# An antibody against the molybdopterin synthase sulfur carrier subunit

A tyrosine stood on one strand of the target site, with hydrophobic residues to one side and an arginine and a glutamate to the other. The target was the bacterial molybdopterin synthase sulfur carrier subunit, and the binder was an antibody Fv.

Target sequence: MAVTVYIPTPFRRATGNRDRVTVAADDVGSLLDTLEQSYATLRGLVRNEHGEVHHHVNIFVNSEGIDALQGLKTPLQDGDEVTIIPALAGGGP

Starting antibody: VH: EVQLQQSGPELVQPGASVKISCKTSGYTFTHQRMHWVKQSHGKSLEWIGGINPATGRTSYKQSFKDKATLTVDKSSSTAYMELNSLTSEDSAVYYCATSFLDYWGQGTLVTVSA VL: DILLTQSPAILSVSPGERVSFSCRASQSAKNLLHWFQQRINGSPRLLIEYIAFAASGIPSRFSGSGSGTDFTLTINSVESEDIADYYCQQQKGNKYTFGSGTKLEIK

Predicted complex (target, then binder):
């Protein structure tokens, strides 16, 4: 599944200043695995060392938070829009 | 850089149809969805729907399902919106915008007159 | 359905003043609230994304804040080029909603 992931300003340096990346993935967990393989500097920013999404990070699939879906097992389809963003005003300058 | 160039203004009669184009450049057309937004004079912005250029899959706001049809031509990197059965309430400026609404076309004025 | 109420409808201020725009959502937005500027005869321009993050190229005088259902766009020191309509926008599920808008006038 080809999915466009929007990388907002706080995380953009980890993706070489790209605001969007296209990822082939069947669910959110595999999407993150692929992103972290492609962008090593992203490792640890979204998930902890146990593979859990940090409390200060929100992930949205088509504008729904994955906490209200199936978490990392949330399935993805072609044309889905994924956003990864700090949960509160925390993290960034 | 990223540019969305829309077709020119349309003056049409009630009951007719119109097809608006949005030609893109500066990015890979199939990597982003295209969204369409309506703005009637002096009124707020209203999302119409979106299309995935890679697959042709569309989504519509319920109120526009019978009004608008979204298509793409991958070979020309151009998105289209057709509006059917026009009435005076369809008179508006119509915008195309990329995924996440961060790049916008210049708008296309549609005027429906008796 | 989502309703975004912007108040006031018109703000009239002098150059250099601090101005704030209010947006109230009928449903919690979490991070998915954004602000747009639209100058006369122009297309909408993304100013602030995800409540508080300035879009690329946006002057530092613009900032956003808020949580839950109450959100604010602030211009720290208004300039004449800031004459425009300002819209908040919320995403929830596959629904995209714009606020009613606030017009900024100078003088």
């Amino acid at each position: 599944m080809a999915v466009t992931v929007y990388i907002p300003t706080p995380f953009r340096r980890a993706t070489g200043n790209r605001d969007r990346v296209t990822v082939a993935a069947d669910d959110v967990g595999s999407l993150l695995d692929t992103l972290e393989q492609s962008y090593a500097t992203l490792r640890g920013l979204v998930r902890n060392e146990h593979g859990e999404v940090h409390h200060h990070v929100n992930i949205f699939v088509n504008s729904e938070g994955i906490d209200a879906l199936q978490g990392l097992k949330t399935p993805l389809q072609d044309g889905d829009e994924v956003t990864i963003i700090p949960a509160l005003a925390g993290g960034g300058p | 850089e990223v540019q969305l160039q829309q077709s020119g203004p349309e003056l049409v009669q009630p009951g007719a149809s119109v097809k608006i184009s949005c030609k893109t450049s500066g990015y890979t057309f199939t990597h982003q969805r295209m969204h369409w937004v309506k703005q009637s004079h002096g009124k707020s912005l209203e999302w119409i729907g979106g299309i995935n250029p890679a697959t042709g899959r569309t989504s519509y706001k319920q109120s526009f399902k019978d009004k608008a049809t979204l298509t793409v031509d991958k070979s020309s990197s151009t998105a289209y919106m057709e509006l059917n059965s026009l009435t005076s309430e369809d008179s508006a400026v119509y915008y195309c915008a990329t995924s996440f609404l961060d790049y916008w076309g210049q708008g296309t004025l549609v005027t429906v007159s008796a | 359905d989502i309703l975004l109420t912007q108040s006031p409808a018109i703000l009239s201020v002098s150059p250099g003043e601090r101005v704030s725009f209010s947006c109230r959502a009928s449903q919690s937005a979490k991070n998915l609230l954004h602000w747009f500027q639209q100058r006369i005869n122009g297309s909408p321009r993304l100013l602030i994304e995800y409540i508080a993050f300035a879009a690329s190229g946006i002057p530092s005088r613009f900032s956003g804040s808020g949580s839950g259902t109450d959100f604010t766009l602030t211009i720290n020191s208004v300039e004449s080029e800031d004459i425009a309509d300002y819209y908040c926008q919320q995403q929830k599920g596959n629904k995209y909603t714009f606020g009613s808008g606030t017009k900024l006038e100078i003088k």

All structures here were computed, and the effect of each mutation was inferred from the predicted interface, not measured. Each design was built on, and compared with, the best one so far, called the working design. Numbering is sequential along each chain, not an antibody scheme, and residues with no heavy-chain or light-chain label belong to the target.

## The E81 strand and the hydrophobic face

The first design carried heavy-chain R33Y, replacing a CDR-H1 arginine that lay against target E81. The model suggested that this greatly loosened binding. No reliable pose emerged, but a plausible reading is that a rigid, neutral ring suited these acidic surroundings less than a flexible, positive side chain.

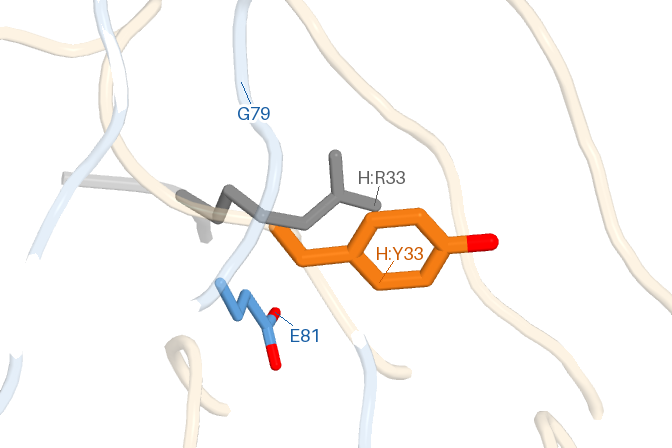
Heavy-chain R33Y near target G79 and E81, with the old side chain gray, the new one orange and target residues blue. These views use one predicted model apiece and draw its polar contacts as dashes; the text counts only contacts that most of the models share.

Next came heavy-chain N52L with light-chain Y50I. The asparagine had grazed D78 and G79, while the tyrosine had rested on Y6, T83 and I85 and hydrogen-bonded to T83. Predicted affinity sank below that of the working design. The leucine settled against D78 and G79, but the isoleucine reached only P8 and I85, and light-chain N31 lost its contacts. Losing the broad aromatic ring may have outweighed new hydrogen bonds elsewhere, though neither mutation was tested alone.

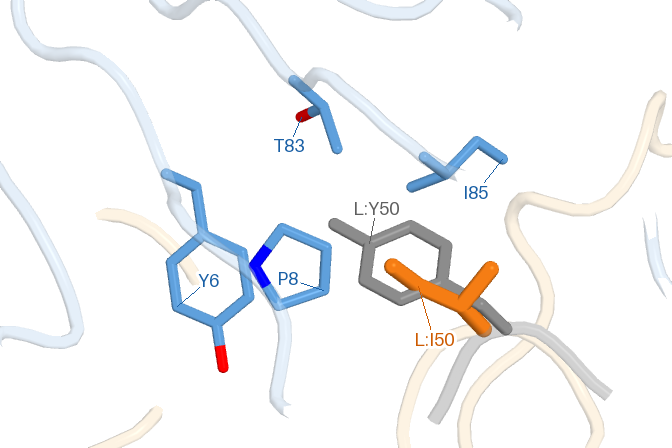
Light-chain Y50I with target Y6, P8, T83 and I85.

Heavy-chain T98W and D102Y were combined with light-chain F53I. The threonine had no stable contact, the aspartate formed a salt bridge with R20 while lying near D19, and the phenylalanine covered P10, I85 and P86. The predicted change in binding was a decrease. The antibody could not be placed with confidence, so the lost salt bridge and the lost ring were only suspects.

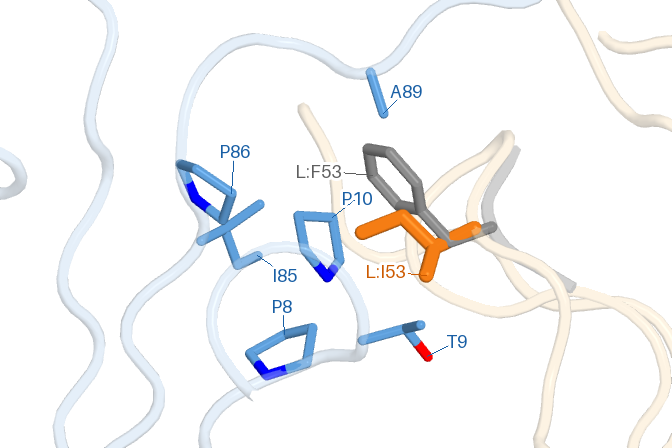
Light-chain F53I with target P8, T9, P10, I85, P86 and A89.

Light-chain L32Y changed a CDR-L1 leucine that nestled against F60 and S63. Set against the working design, its computed binding was far inferior. With no dependable pose to inspect, one can only infer that the space was too tight for tyrosine.

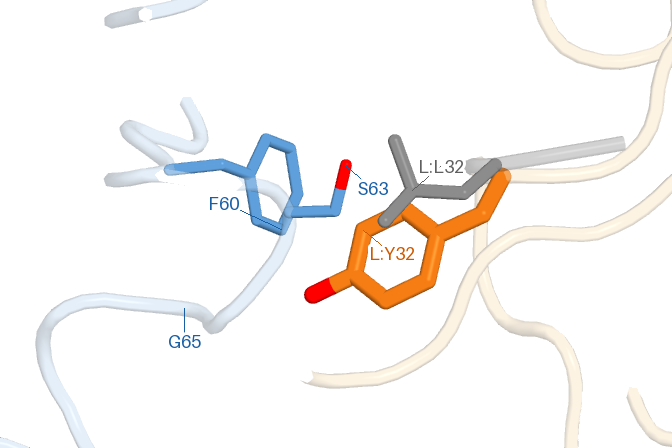
Light-chain L32Y beside target F60, S63 and G65.

Another design joined heavy-chain R33Y and N52Y with light-chain F53V, altering the contact with E81, the faint touch on D78 and G79, and the cover over P10, I85 and P86. It likely lost on binding by a wide margin. The pose was uncertain, and heavy-chain R33Y, already costly alone, could have accounted for the result.

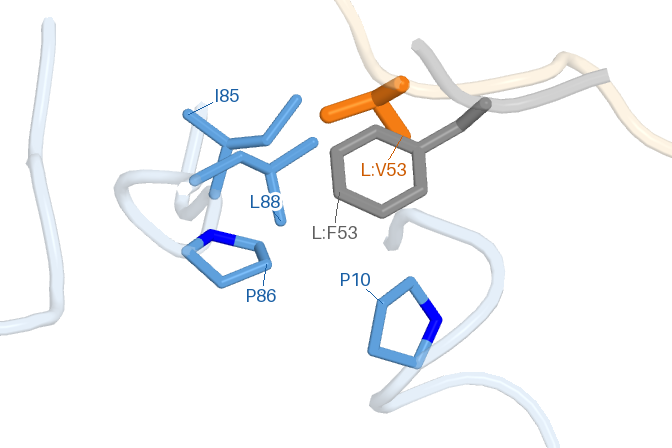
Light-chain F53V with target P10, I85, P86 and L88.

Light-chain L32R put an arginine where leucine had met F60 and S63. The complex was predicted to hold together much less tightly, and its geometry was unresolved. Both arginine and tyrosine are larger and more polar than leucine, suggesting that this spot preferred a compact hydrophobic group.

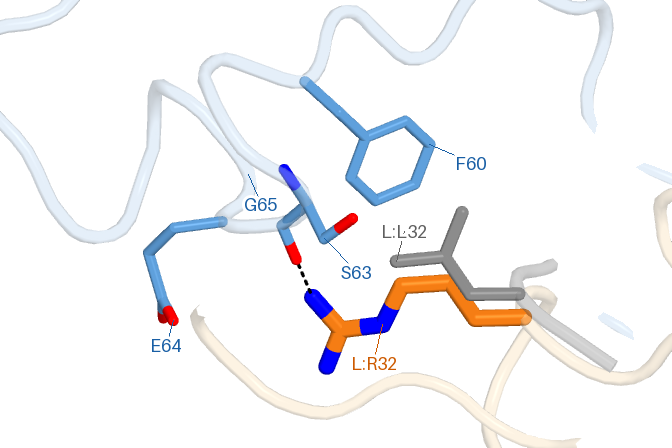
Light-chain L32R with target F60, S63, E64 and G65.

Light-chain N31M, L32P and Y50N came together. The asparagine had hydrogen-bonded to N58 and leaned on F60 and I85, the leucine had met F60 and S63, and the tyrosine had spanned Y6, T83 and I85. Modeling pointed to much looser binding, with no trustworthy pose. Three anchors had changed at once, and proline may also have distorted the loop.

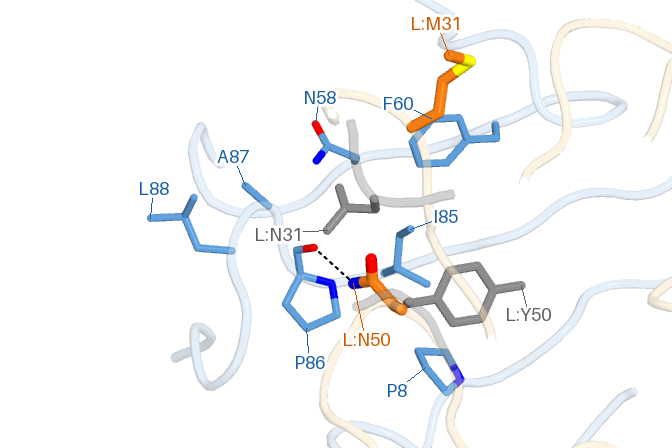
Light-chain Y50N and N31M with target P8, N58, F60 and I85 through L88.

Heavy-chain N52D, at a residue just within reach of D78 and G79, was joined by light-chain L32R and F53Y, at the contacts with F60 and S63 and with P10, I85 and P86. Affinity probably fell far below that of the working design. No convincing complex was found. Since light-chain L32R had been damaging alone, little could be learned about its companions.

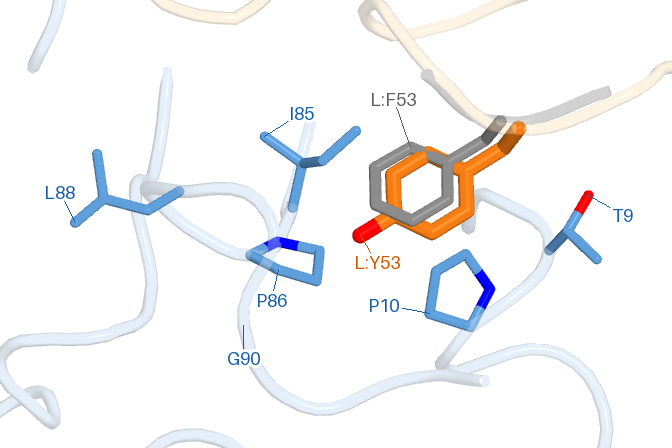
Light-chain F53Y, laid onto the earlier design's pose, with target T9, P10, I85, P86, L88 and G90.

Heavy-chain R33K and Y103L were then combined with light-chain F53Q. The arginine had lain on E81, the tyrosine had skimmed D19 and R20, and the phenylalanine had covered P10, I85 and P86. The computed effect was a large drop in binding, and the pose remained unsettled. Lysine kept the positive charge, so either arginine's shape mattered or the other mutations did the harm.

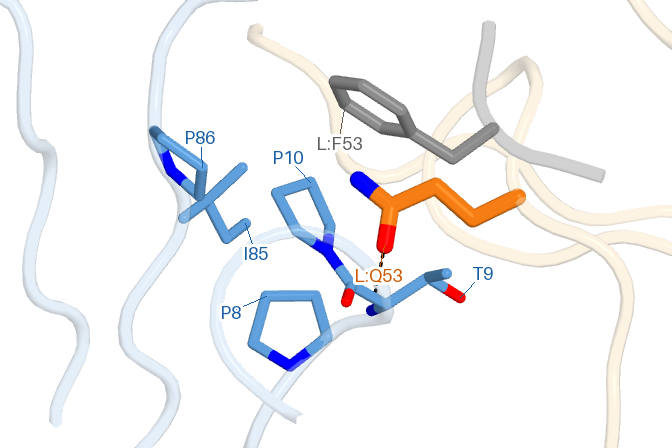
Light-chain F53Q with target P8, T9, P10, I85 and P86.

## Around R20 and the D78 loop

Heavy-chain Q32M replaced a glutamine that both hydrogen-bonded to R20 and lay along it. Predicted binding was indistinguishable from that of the working design, and the mutation was not kept. Methionine still lay along R20, and heavy-chain R33 gained a backbone hydrogen bond to E81, while two light-chain packing contacts lapsed. The glutamine's hydrogen bond appeared dispensable.

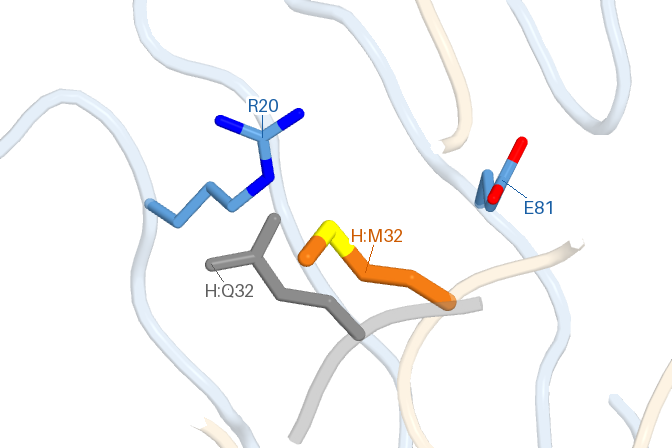
Heavy-chain Q32M with target R20 and E81.

Heavy-chain T55S and R57G shortened two CDR-H2 residues, the first brushing D78 and the second Q77 and D78. This design likely tied on binding and was also set aside. Neither new residue kept a lasting contact, suggesting that these peripheral side chains had contributed little.

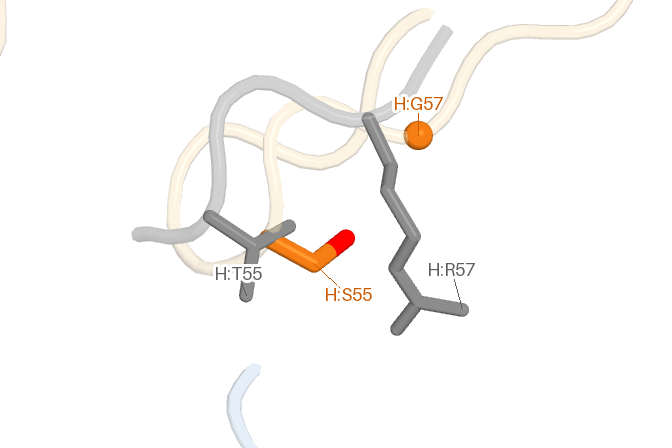
Heavy-chain R57G and T55S, with the old binder laid onto the new pose and no target residue close enough to draw.

## The surface from N58 to I85

Heavy-chain T98E, at a position without a stable contact, accompanied light-chain N31W and Y50S. The asparagine had engaged N58, F60 and I85, and the tyrosine Y6, T83 and I85. The complex was expected to be much weaker than the working design's. No firm pose was available, but tryptophan may have crowded one spot while serine left the other uncovered.

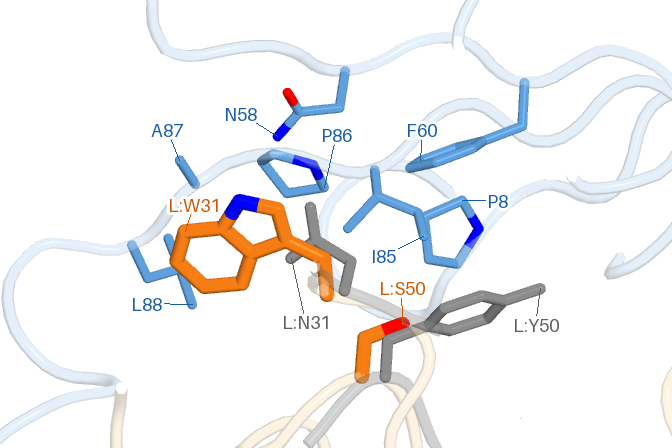
Light-chain N31W and Y50S with target P8, N58, F60 and I85 through L88.

Light-chain N31Q and N94G changed the asparagine that hydrogen-bonded to N58 and leaned on F60 and I85, along with one that hardly reached N62. The model suggested tighter binding, and this became the working design. Glutamine gave up the packing but kept the bond to N58 and added one to the P86 backbone, while glycine only grazed N62 and S63. Heavy-chain R33 also gained a backbone bond to E81. The longer amide's reach was a plausible cause, although glycine may have helped CDR-L3 relax.

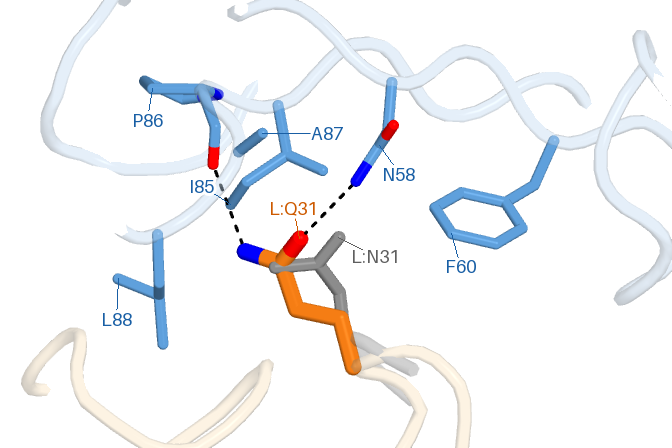
Light-chain N31Q with target N58, F60, I85, P86, A87 and L88.

Light-chain Y50F removed the hydroxyl from a ring that now touched Y6, P8, T83 and I85 and hydrogen-bonded to T83. Affinity probably rose, and the mutation was carried forward. Phenylalanine kept all four packing partners, and light-chain Q31 took over a contact with I85 from light-chain F53. The hydroxyl's bond may not have repaid the cost of shedding water. The ring itself seemed useful, since the weaker designs with isoleucine, asparagine or serine here had all lacked it.

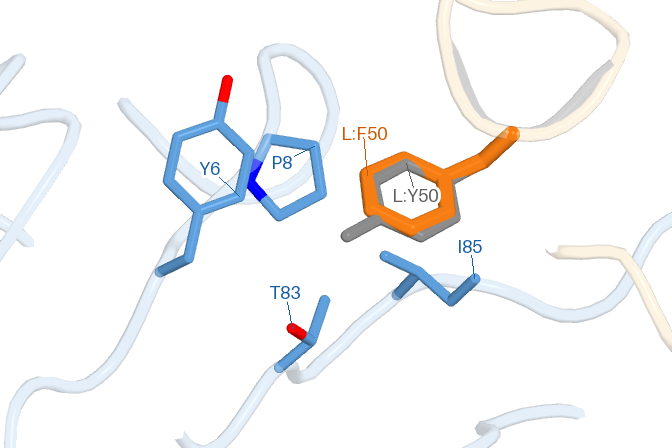
Light-chain Y50F with target Y6, P8, T83 and I85.

## The polar contacts and the rim

Heavy-chain Q32M returned with light-chain A55E and Q91D. The heavy-chain glutamine had bonded to and lain along R20, the alanine had no regular partner, and the light-chain glutamine had hydrogen-bonded to S63. The predicted change in binding was an increase, and all three entered the working design. Methionine stayed on R20, glutamate reached Y6 with a hydrogen bond, and aspartate retained the bond to S63. New bonds also formed to the backbones of G79 and S63. Because the methionine had earlier been neutral alone, the light-chain pair seemed the likelier source of the gain.

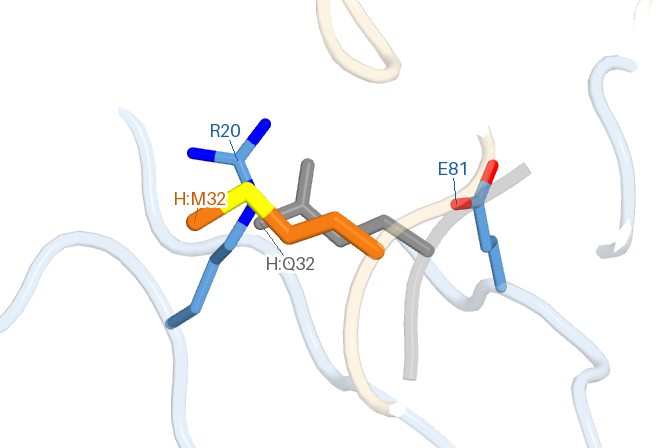
Heavy-chain Q32M beside target R20 and E81.

Heavy-chain S99D was combined with light-chain F53S and E55A. The serine had hydrogen-bonded to R20 and E81, the phenylalanine had covered P10, P86 and L88, and the glutamate had bonded to Y6. Computed binding was far inferior to that of the working design. Aspartate kept a backbone bond to R20 but pressed its negative charge against E81, the new serine scarcely reached P10, and alanine lost Y6. Repulsion and lost contacts probably both contributed, despite a new salt bridge from heavy-chain R33 to E81.

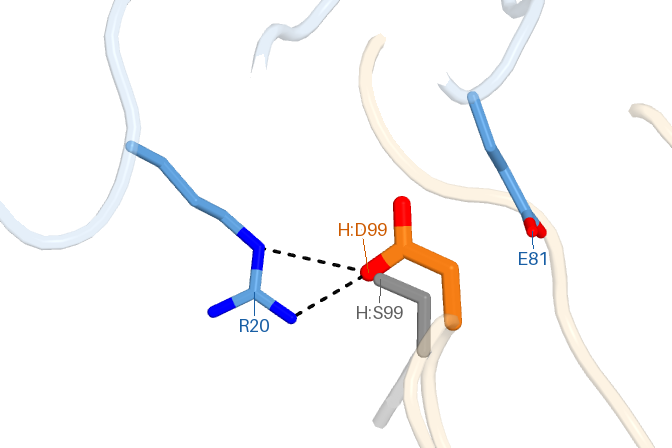
Heavy-chain S99D with target R20 and E81.

Heavy-chain T98K and light-chain G93F replaced a threonine at the fringe of R20 and a glycine whose backbone bonded to that of S63. This design likely lost heavily on binding. Phenylalanine preserved the backbone bond, but lysine brought a positive charge close to R20, and heavy-chain S99 lost its bonds to that arginine. Repulsion may have disrupted the polar network, though the phenylalanine could not be cleared.

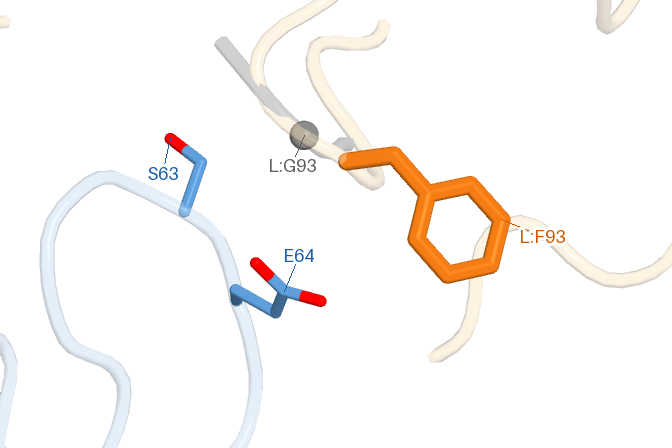
Light-chain G93F with target S63 and E64.

Heavy-chain A54L and L101F were introduced with light-chain L33F. The alanine had just brushed D78, and neither leucine had a persistent target contact. The complex was predicted to bind more tightly, and all three mutations were kept. The new leucine rested on D78 and heavy-chain N52 gained a bond to the G79 backbone, although a salt bridge to D80 and a backbone bond to S63 disappeared. The added surface may have helped. Neither phenylalanine made a stable contact, so any benefit from them was presumably indirect.

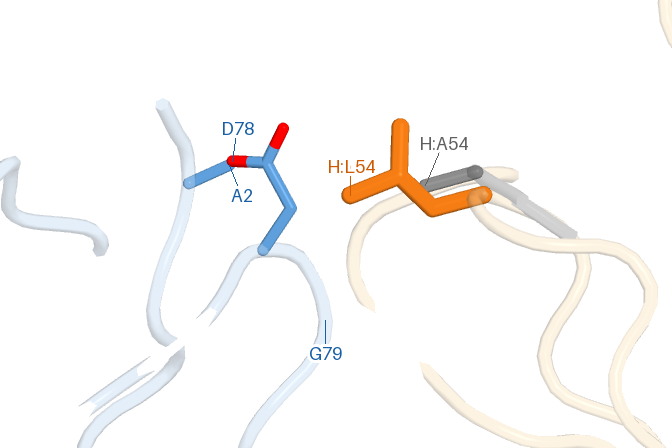
Heavy-chain A54L with target A2, D78 and G79.

## The whole interface

The best design carried heavy-chain Q32M, A54L and L101F, and light-chain N31Q, L33F, Y50F, A55E, Q91D and N94G. Its interface was modeled with confidence, and its predicted binding was far better than that of the starting antibody.

Final antibody: VH: EVQLQQSGPELVQPGASVKISCKTSGYTFTHMRMHWVKQSHGKSLEWIGGINPLTGRTSYKQSFKDKATLTVDKSSSTAYMELNSLTSEDSAVYYCATSFFDYWGQGTLVTVSA VL: DILLTQSPAILSVSPGERVSFSCRASQSAKQLFHWFQQRINGSPRLLIEFIAFAESGIPSRFSGSGSGTDFTLTINSVESEDIADYYCQQDKGGKYTFGSGTKLEIK

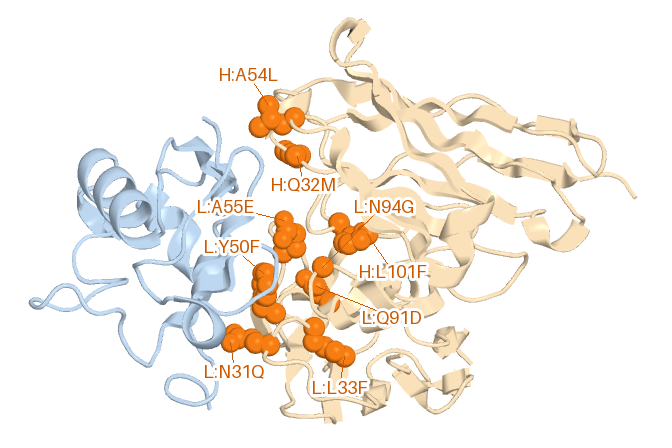
The whole final complex, with the target pale blue, the binder pale orange and the side chains that differ from the start as orange spheres.

On the hydrophobic face, the predictions favored aromatic rings: light-chain F50 over Y6, P8, T83 and I85, light-chain F53 over P10, P86 and L88, and heavy-chain F100 against Y6 and E81. The preference for phenylalanine over tyrosine at light-chain 50 was shown directly, whereas light-chain 53 changed only in combinations and heavy-chain 100 never changed. Nearby, the models favored a compact leucine at light-chain 32 against F60, and a long amide at light-chain 31 bridging N58 and the P86 backbone.

Around that face, the favored design matched the target's polar groups. Heavy-chain R33 engaged N62, G79 and E81, the small, neutral heavy-chain S99 bonded to both R20 and E81, and heavy-chain D102 paired with R20. Light-chain E49 and E55 formed salt bridges with R12, light-chain D91 bonded to S63, and heavy-chain L54 covered D78 at the rim.

The predictions argued most directly against tyrosine at heavy-chain 33 and bulky, polar residues at light-chain 32. With less certainty, they also disfavored removing the light-chain rings, placing a negative charge beside E81, or placing a positive charge beside R20.